# A nanobody on the F70 loop of a SpoU-type methyltransferase domain: what each position does

The surface covered here is a mixed one. Its middle is an exposed aromatic side chain on a loop, one flank is rich in acidic residues, and the other is a largely nonpolar patch beside a helix. The target is the tRNA/rRNA methyltransferase SpoU type domain-containing protein from Pyrodictiaceae, possibly one domain of a longer chain. The binder is a nanobody, a single antibody domain that reads its target mainly through three loops, CDR1 to CDR3.

Both the poses and the rankings below are computed, not measured at the bench, so whether any of these designs really binds is unknown.

Target sequence: MRPKIVVVFYHPKDPANVEDMKRIVEDFGGDLLIIPRKGVLEDHPNAVSFEEAVSRIRSCEKILLETYGFNRLDEIDLECSRCIAIIVGAEDYGVPQTVGEKFSPDVVARIPMAVEGMSYNVVSTVVMALAEIVYKCRST

Starting nanobody: DVQLVESGGGLVQPGGSLRLSCAASESTSLRYAMAWYRQGPGEQRELVAVIQRSGSTNYADSVKGRFTISRDNAKNMVYLLMSNLRPEDTAVYYCNRNEYGPWGQGTQVTVSS

Structure prediction before any mutation:
């Protein structure tokens, strides 16, 4: 059984990354939400306010992906019967800690070492996280 | 919500040892990493040590080789064994399962010079 997945992309800069992200998230059966920065993708069909994004993921286990997270994603125990929300940030500045707190994440995690040799592109980060979730939840 | 209660702090001479304890509620300690932070007078809170669910550990450079984090998942306890204490280790120590809080009252460690 695959968990319900929501990906929240905070302040995307590059429309190409958003289109790649949308395709990948939908291929995993999830929903993409975008919180646009001023002047960038504000009219995108997936664009929502910060408040709406928080509301939409309130009942999910919320995983904020950032390099400042002390949890390793491969080391946490996911609630696979629950909605799982993945929160990622801007290509240039990520999710600042003050903003990250407002999402009320259950965990702030960094990507496992299996990302060795890859750039820290936000799309690649989400692909790795989605793959980890599918693997962890394969037996439920 | 998780309640985290720190204890074991006190006044100690340089070179001494203390063992801090963090009691966590049953519902959450087995699923995530746990961490110790500290905040000295007029300083920002800093990460000191992390222990993953598996038992893997990481330390700040300033305490590496002197501090040991451990966990007892059956008892929902996290510990910080502090050895060879220095005046600069003087701080309020907090345990937490994420970077944002909420933060408990912490436990004061004072290393008198």
């Amino acid at each position: 059984m695959r968990p319900k997945i929501v990906v929240v992309f905070y302040h995307p800069k590059d429309p190409a990354n958003v289109e790649d992200m949308k395709r990948i998230v939908e291929d995993f059966g999830g929903d993409l939400l975008i919180i646009p920065r001023k002047g960038v993708l504000e009219d995108h069909p997936n664009a929502v306010s910060f408040e709406e994004a928080v509301s939409r993921i309130r009942s999910c286990e919320k995983i904020l992906l950032e390099t400042y997270g002390f949890n390793r994603l491969d080391e946490i125990d996911l609630e696979c019967s629950r909605c799982i929300a993945i929160i990622v940030g801007a290509e240039d500045y990520g999710v600042p800690q003050t903003v990250g707190e407002k999402f009320s994440p259950d965990v702030v995690a960094r990507i496992p070492m299996a990302v060795e040799g890859m750039s820290y592109n936000v799309v690649s980060t989400v692909v790795m996280a989605l793959a980890e979730i599918v693997y962890k939840c394969r037996s439920t | 919500d998780v309640q985290l209660v720190e204890s074991g702090g006190g006044l100690v001479q340089p070179g001494g040892s203390l063992r801090l304890s963090c009691a966590a509620s049953e519902s959450t300690s087995l699923r995530y990493a746990m961490a110790w932070y500290r905040q000295g007078p007029g300083e920002q809170r800093e990460l000191v040590a992390v222990i993953q669910r598996s038992g893997s550990t990481n330390y700040a450079d300033s305490v590496k080789g002197r501090f040991t984090i451990s966990r007892d998942n059956a008892k929902n306890m996290v510990y910080l064994l502090m050895s060879n204490l220095r005046p600069e280790d003087t701080a309020v120590y907090y345990c937490n399962r994420n970077e944002y809080g909420p933060w408990g009252q912490g436990t004061q460690v004072t290393v008198s010079s």

Numbering simply runs along each chain as shown, not by an antibody scheme.

In the starting model, the binder's CDR1 lies along the target's acidic stretch (E61, D77, E79) and its N71. A35, Y37, L47 and V50 of the binder gather around the target's F70. Q52 and S54 in CDR2 bond to the F70–E75 segment, while E99 and Y100 in CDR3 cover Y68, V108 and the helix residues Q97, G100 and E101. Each variant below changes the template, meaning the best design so far.

## CDR1 along the acidic stretch and F70

The first variant is Y32→R. Y32 sits in CDR1, where it hydrogen-bonds to the target's E61 and rests against I76, D106 and V107. The variant scores below the template, which stays as it was. R32 now hydrogen-bonds to the backbone of D106, but the link to E61 is gone, and neighboring R31 loses its own salt bridge with E61. A positive charge near acidic residues sounds attractive; a likely problem is that it replaces an aromatic ring that was serving both E61 and the nonpolar residues.

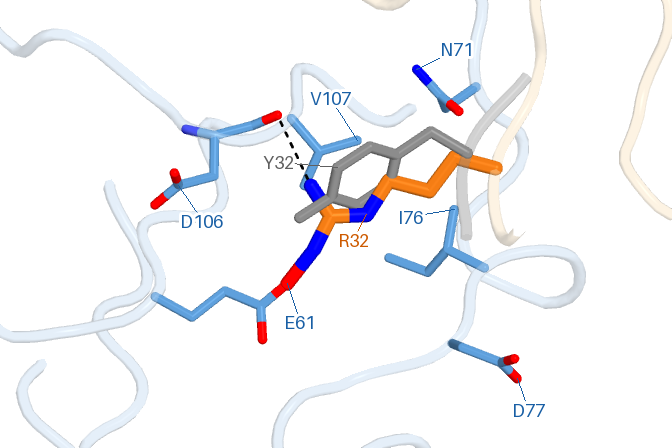
Y32→R in close-up, with the old side chain in gray, the new one in orange and the target's E61, N71, I76, D77, D106 and V107 in blue. The close-ups each come from a single predicted structure, whose polar contacts are dashed; only those that persist from model to model count as bonds in the text.

Next door, R31→E reverses a charge. R31 forms salt bridges with the target's E61 and E79, bonds to D77 through both its backbone and its side chain, and lies against D77 and E79. Predicted affinity falls sharply, and the template keeps R31. The model no longer settles on a reliable placement for the binder. Repulsion is the probable reason: a glutamate here faces three acidic residues.

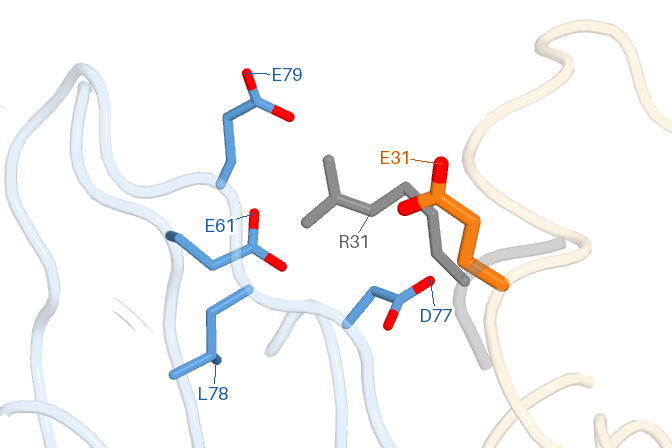
R31→E in close-up, with the target's E61, D77, L78 and E79.

A33→G is the smallest possible trim. A33 touches the target's F70 and N71, and its backbone hydrogen-bonds to N71. This variant scores above the template, so G33 is carried forward. The backbone bond to N71 survives without the methyl group. Elsewhere, the side chain of R31 gains a hydrogen bond to the backbone of L78, and the backbone of R97 gains one to N71. Perhaps the smaller residue lets the loop settle closer to the target.

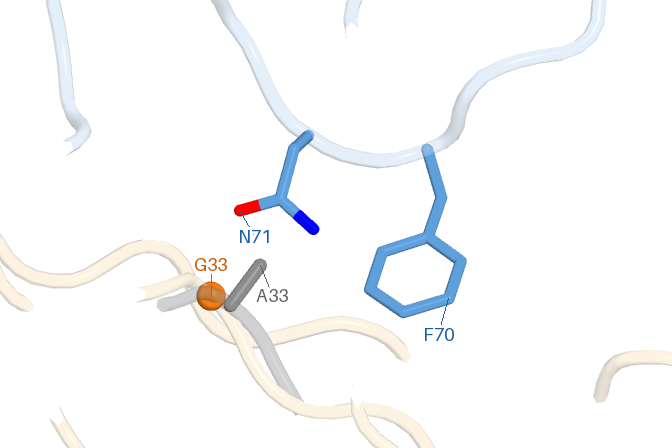
A33→G in close-up, with the target's F70 and N71.

At the next position but one, A35→Y swaps a small side chain for a large aromatic one. A35 does a single job, lying against F70. Predicted binding is greatly reduced, and A35 stays. Again no dependable pose emerges, so there are no new contacts to read. The ring is probably too big for a spot that alanine already fills.

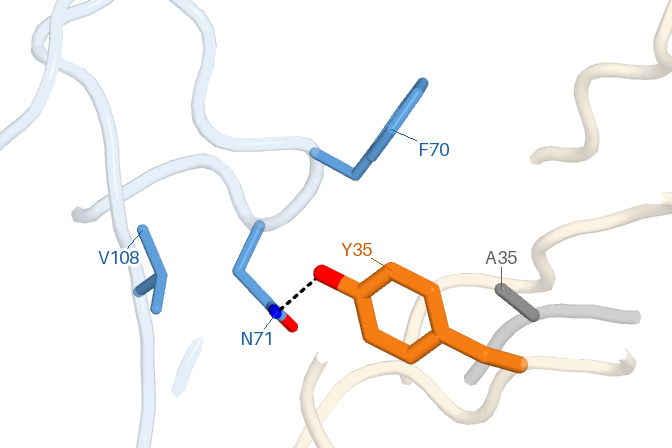
A35→Y in close-up, with the target's F70, N71 and V108.

A35→L tests the same spot with a side chain of intermediate size, against the same F70 contact. Predicted affinity is lower than the template's, though without the collapse seen with tyrosine, and A35 stays. L35 still meets F70, and framework residue L47 now does too, but Y37 loses its hold on it. The added bulk seems to rearrange the group around F70 rather than strengthen it.

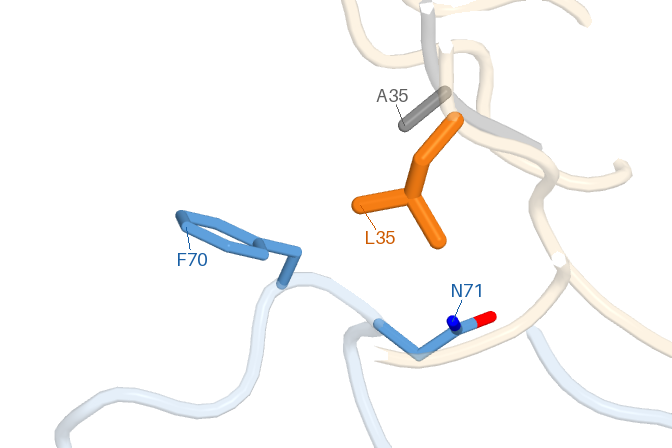
A35→L in close-up, with the target's F70 and N71.

## CDR3 on the Y68–V108 patch, and CDR1 beside it

Y100→H moves to the CDR3 residue that hydrogen-bonds to the target's Y68 and covers Q97, G100, E101, P105 and V108. Predicted binding is essentially unchanged, and the template keeps Y100. H100 retains the hydrogen bond to Y68 and the contacts with the helix, and it also rests against Y68, as E99 now does. It gives up P105 and V108. Histidine is a smaller, more polar ring, but it apparently preserves enough of the tyrosine's role to break even.

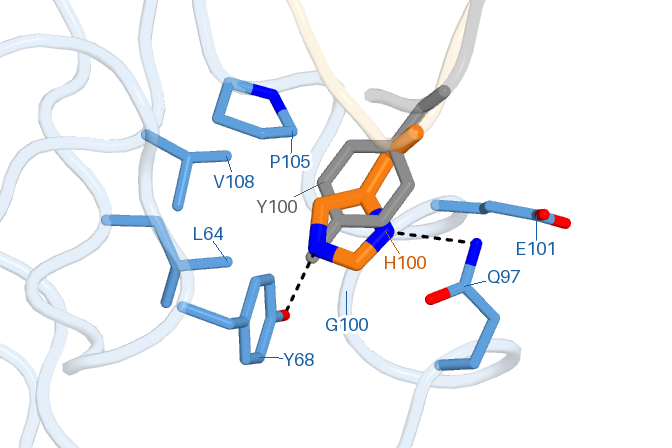
Y100→H in close-up, with the target's L64, Y68, Q97, G100, E101, P105 and V108.

A double replacement in CDR1 follows, Y32→T with G33→F. In the template, Y32 bonds to E61 and lies against I76 and V107, while G33 offers its backbone bond to N71. The pair scores far below the template, and neither change is kept. The whole binder shifts. T32 has only slight contact with E61, D77, D106 and V107; F33 leans on N71 and V107 but loses the backbone bond; and R31 lets go of D77. New contacts from L47 to F70 and from Q52 to the backbones of E75 and D77 do not make up for this. A bulky F33 could well be what pushes the loop away, but the pair cannot be split on this evidence.

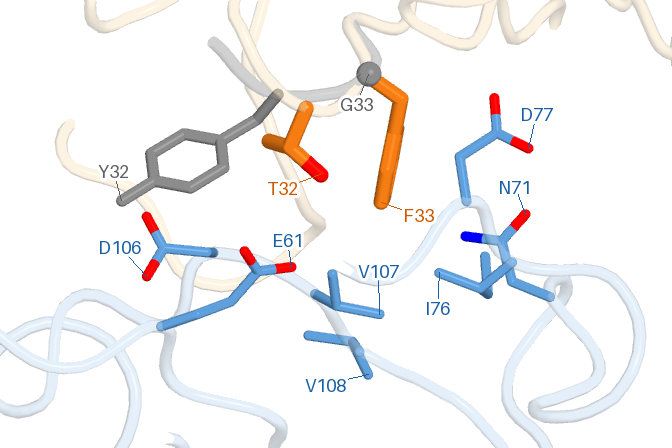
Y32→T and G33→F in close-up, the old binder laid onto the new pose, with the target's E61, N71, I76, D77, D106, V107 and V108.

Y100→N returns to the CDR3 tyrosine, with its hydrogen bond to Y68 and its broad cover from Q97 to V108. Predicted affinity falls a long way, and Y100 remains. The side chain of N100 bonds to the backbone of Q97 and touches G100 and E101, but Y68, P105 and V108 are left without it. R31 and S54 also lose some of their contacts at the other side of the interface. Asparagine is probably too short to cover the patch.

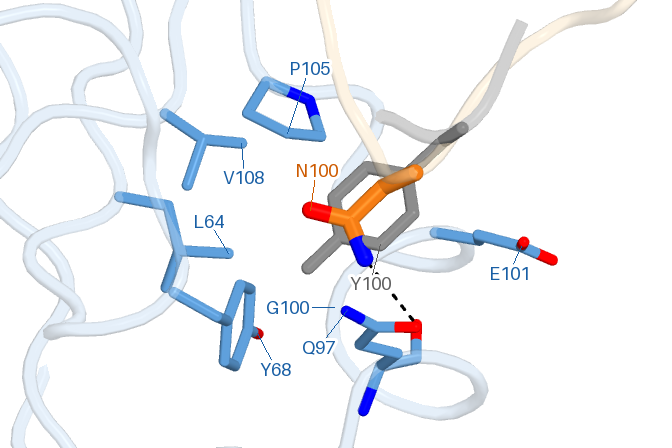
Y100→N in close-up, with the target's L64, Y68, Q97, G100, E101, P105 and V108.

Two adjacent CDR3 residues change together in E99→P with Y100→L. E99 hydrogen-bonds to the backbone of F70 and lies against F70 and V108; Y100 has the role just described. Predicted affinity rises, and both replacements enter the template. P99 touches Y68, F70 and V108, and L100 covers everything Y100 did, plus the face of Y68. Two hydrogen bonds are lost, one to the F70 backbone and one to Y68. The likely gain is a less polar pair of side chains on a largely nonpolar patch, though nothing here shows which replacement matters more.

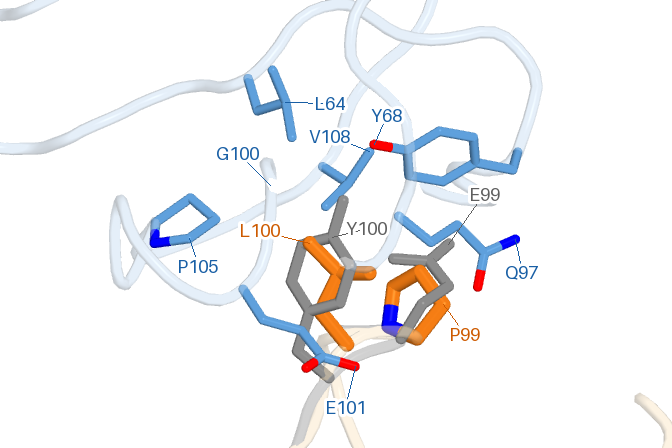
E99→P and Y100→L in close-up, with the target's L64, Y68, Q97, G100, E101, P105 and V108.

## The edge of CDR1, and the same two loops again

S29→V changes a CDR1 residue that has no steady contact with the target. Predicted binding is unchanged, and S29 stays. V29 makes no steady contact either, which is probably why the replacement has so little effect.

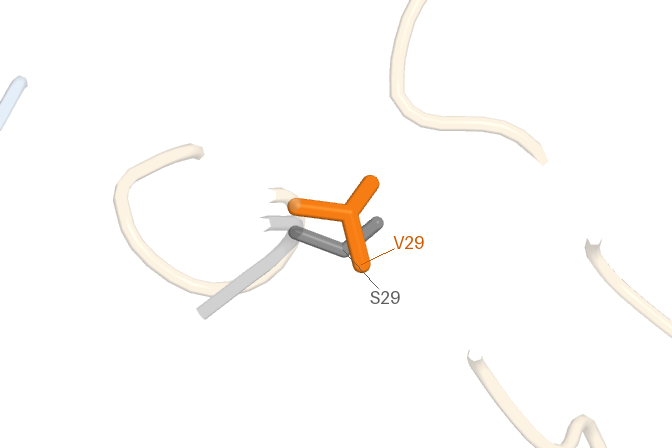
S29→V in close-up, with no target residue near enough to be drawn.

L100→F asks whether a larger nonpolar side chain suits the patch where L100 now touches Y68, Q97, G100, E101, P105 and V108. The variant ranks level with the template, which keeps L100. F100 holds all of those contacts and adds L64, and the side chain of N98 gains a hydrogen bond to the backbone of V108. Against that, P99 no longer reaches F70. One nonpolar side chain appears to do about as well as the other.

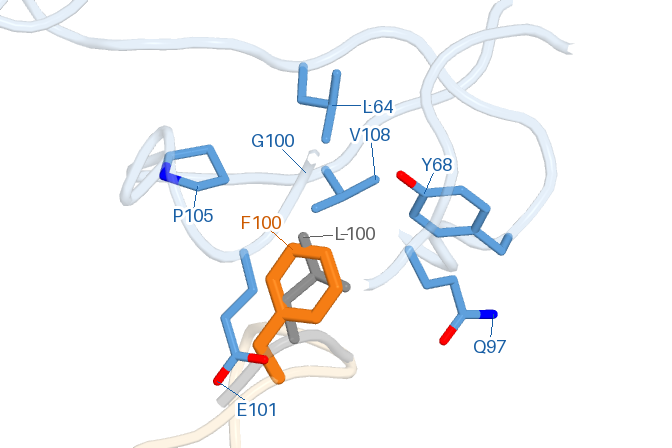
L100→F in close-up, with the target's L64, Y68, Q97, G100, E101, P105 and V108.

Y32→E with G33→R puts a charge at each of two CDR1 positions. As before, Y32 bonds to E61 and rests against I76 and V107, and G33 holds N71 through its backbone. Predicted affinity is far lower, and both originals stay. The model finds no trustworthy placement. A glutamate near the target's E61 should be repelled, and arginine is much larger than glycine, so either change could be at fault.

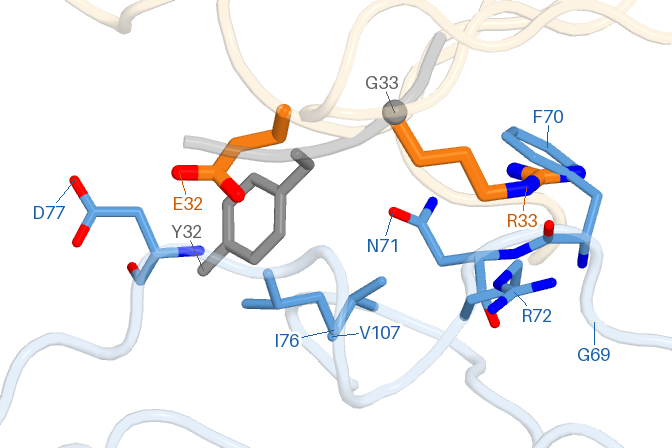
Y32→E and G33→R in close-up, the variant laid onto the earlier design's pose, with the target's G69, F70, N71, R72, I76, D77 and V107.

A gentler pair is R31→K with G33→S. R31 now bonds to the backbones of D77 and L78 and forms a salt bridge with E79; G33 keeps its bond to N71. The pair scores far below the template, and neither is adopted. Oddly, the new residues look busy: K31 forms salt bridges with E61 and E79, and S33 touches F70 and bonds to N71 through both backbone and side chain. In CDR2, however, Q52 loses its bond to the backbone of R72, and S54 loses its backbone bond to E75. These contacts do not fully explain so large a drop.

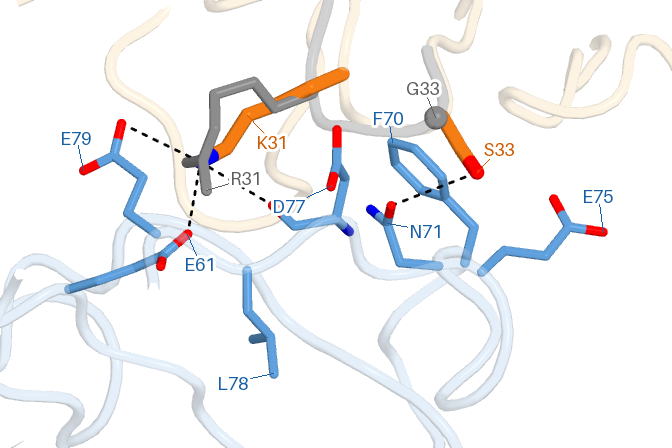
R31→K and G33→S in close-up, with the target's E61, F70, N71, E75, D77, L78 and E79.

## The base of CDR3 and the center of CDR1

R97→Y replaces a charged CDR3 residue. R97 bonds to N71 through its backbone, while its side chain forms a salt bridge with the target's D106 and a hydrogen bond to that residue's backbone. Predicted binding is improved, and Y97 joins the template. Y97 keeps the backbone bond to N71 but makes neither link to D106; the one listed gain is R53 touching I76. The contacts do not explain the result, a reminder that a visible salt bridge is not always worth what it seems.

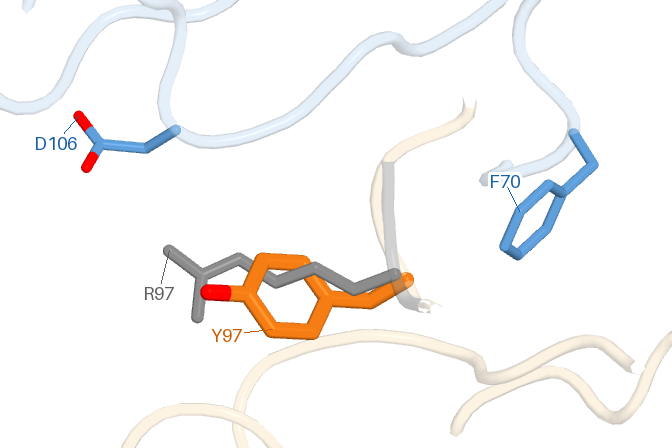
R97→Y in close-up, with the target's F70 and D106.

G33→Y tries a large side chain at the CDR1 glycine, this time alone. G33 still contributes its backbone bond to N71. Predicted binding is drastically reduced, and G33 stays. The pose becomes unreliable. With no second change to share the blame, size at this position is the natural suspect.

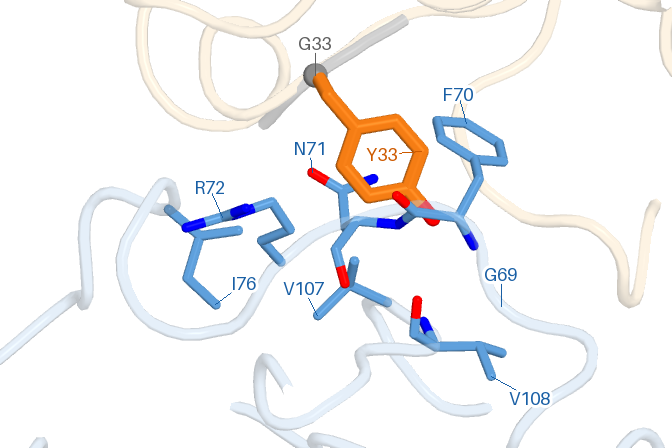
G33→Y in close-up, the variant laid onto the earlier design's pose, with the target's G69, F70, N71, R72, I76, V107 and V108.

R31→K now also appears by itself. R31 holds D77 through backbone, side chain and a salt bridge, bonds to the backbone of L78 and lies against E79. Predicted affinity is about the same, and the template keeps R31. K31 forms a salt bridge with E61 and keeps the backbone bond to D77, but its side chain no longer bonds to the backbones of D77 and L78. Keeping the positive charge is probably what counts. This also hints that serine at 33 did most of the harm in the earlier pair, although that pair was tested on a template still carrying R97.

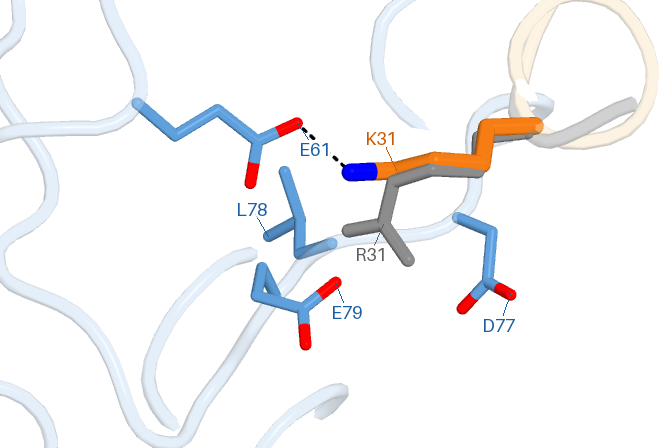
R31→K in close-up, with the target's E61, D77, L78 and E79.

## The best design and what this surface wants

The best design is the last template. It carries A33→G, R97→Y, E99→P and Y100→L, and it scores far above the starting nanobody, with a confidently predicted interface.

Final nanobody: DVQLVESGGGLVQPGGSLRLSCAASESTSLRYGMAWYRQGPGEQRELVAVIQRSGSTNYADSVKGRFTISRDNAKNMVYLLMSNLRPEDTAVYYCNYNPLGPWGQGTQVTVSS

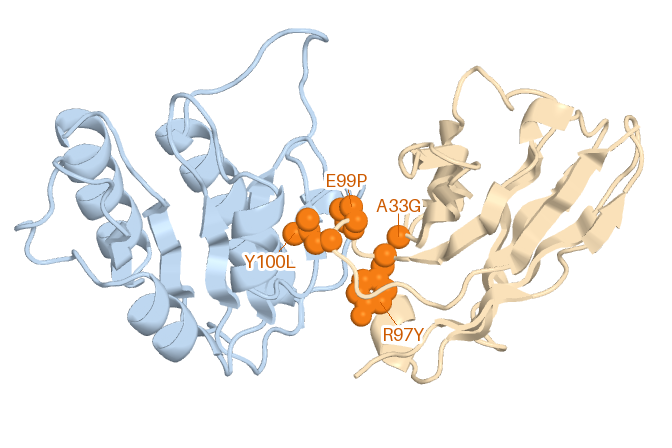
The whole final complex, with the target in pale blue, the binder in pale orange and the side chains that differ from the start as orange spheres.

On the acidic flank, the predictions favor a positive charge at binder position 31, facing E61, D77 and E79. Arginine and lysine rank alike there, and glutamate fails badly. Beside it, Y32 is best left alone: arginine is worse, and threonine and glutamate appear only in pairs that do poorly.

At position 33, the predictions favor glycine, whose backbone meets N71. Alanine ranks lower and tyrosine far lower; phenylalanine, arginine and serine also sit in poor variants, but always with a second change. Position 35, against F70, calls for something small, since leucine costs affinity in the model and tyrosine costs much more.

On the patch formed by Y68, P105, V108 and the nearby helix, position 100 needs a side chain large enough to cover it. Leucine and phenylalanine rank alike, as do tyrosine and histidine in the earlier template, while asparagine falls well short. Proline at 99 is favored only together with leucine at 100. Tyrosine at 97 is preferred over arginine for reasons the contacts leave open.

In short, the model favors a binder that keeps its positive charge for the acidic flank, stays slim where CDR1 meets N71 and F70, and spreads a broad side chain over the Y68–V108 patch. What to avoid is an acidic residue at 31, bulk at 33 or 35, and a short polar side chain at 100.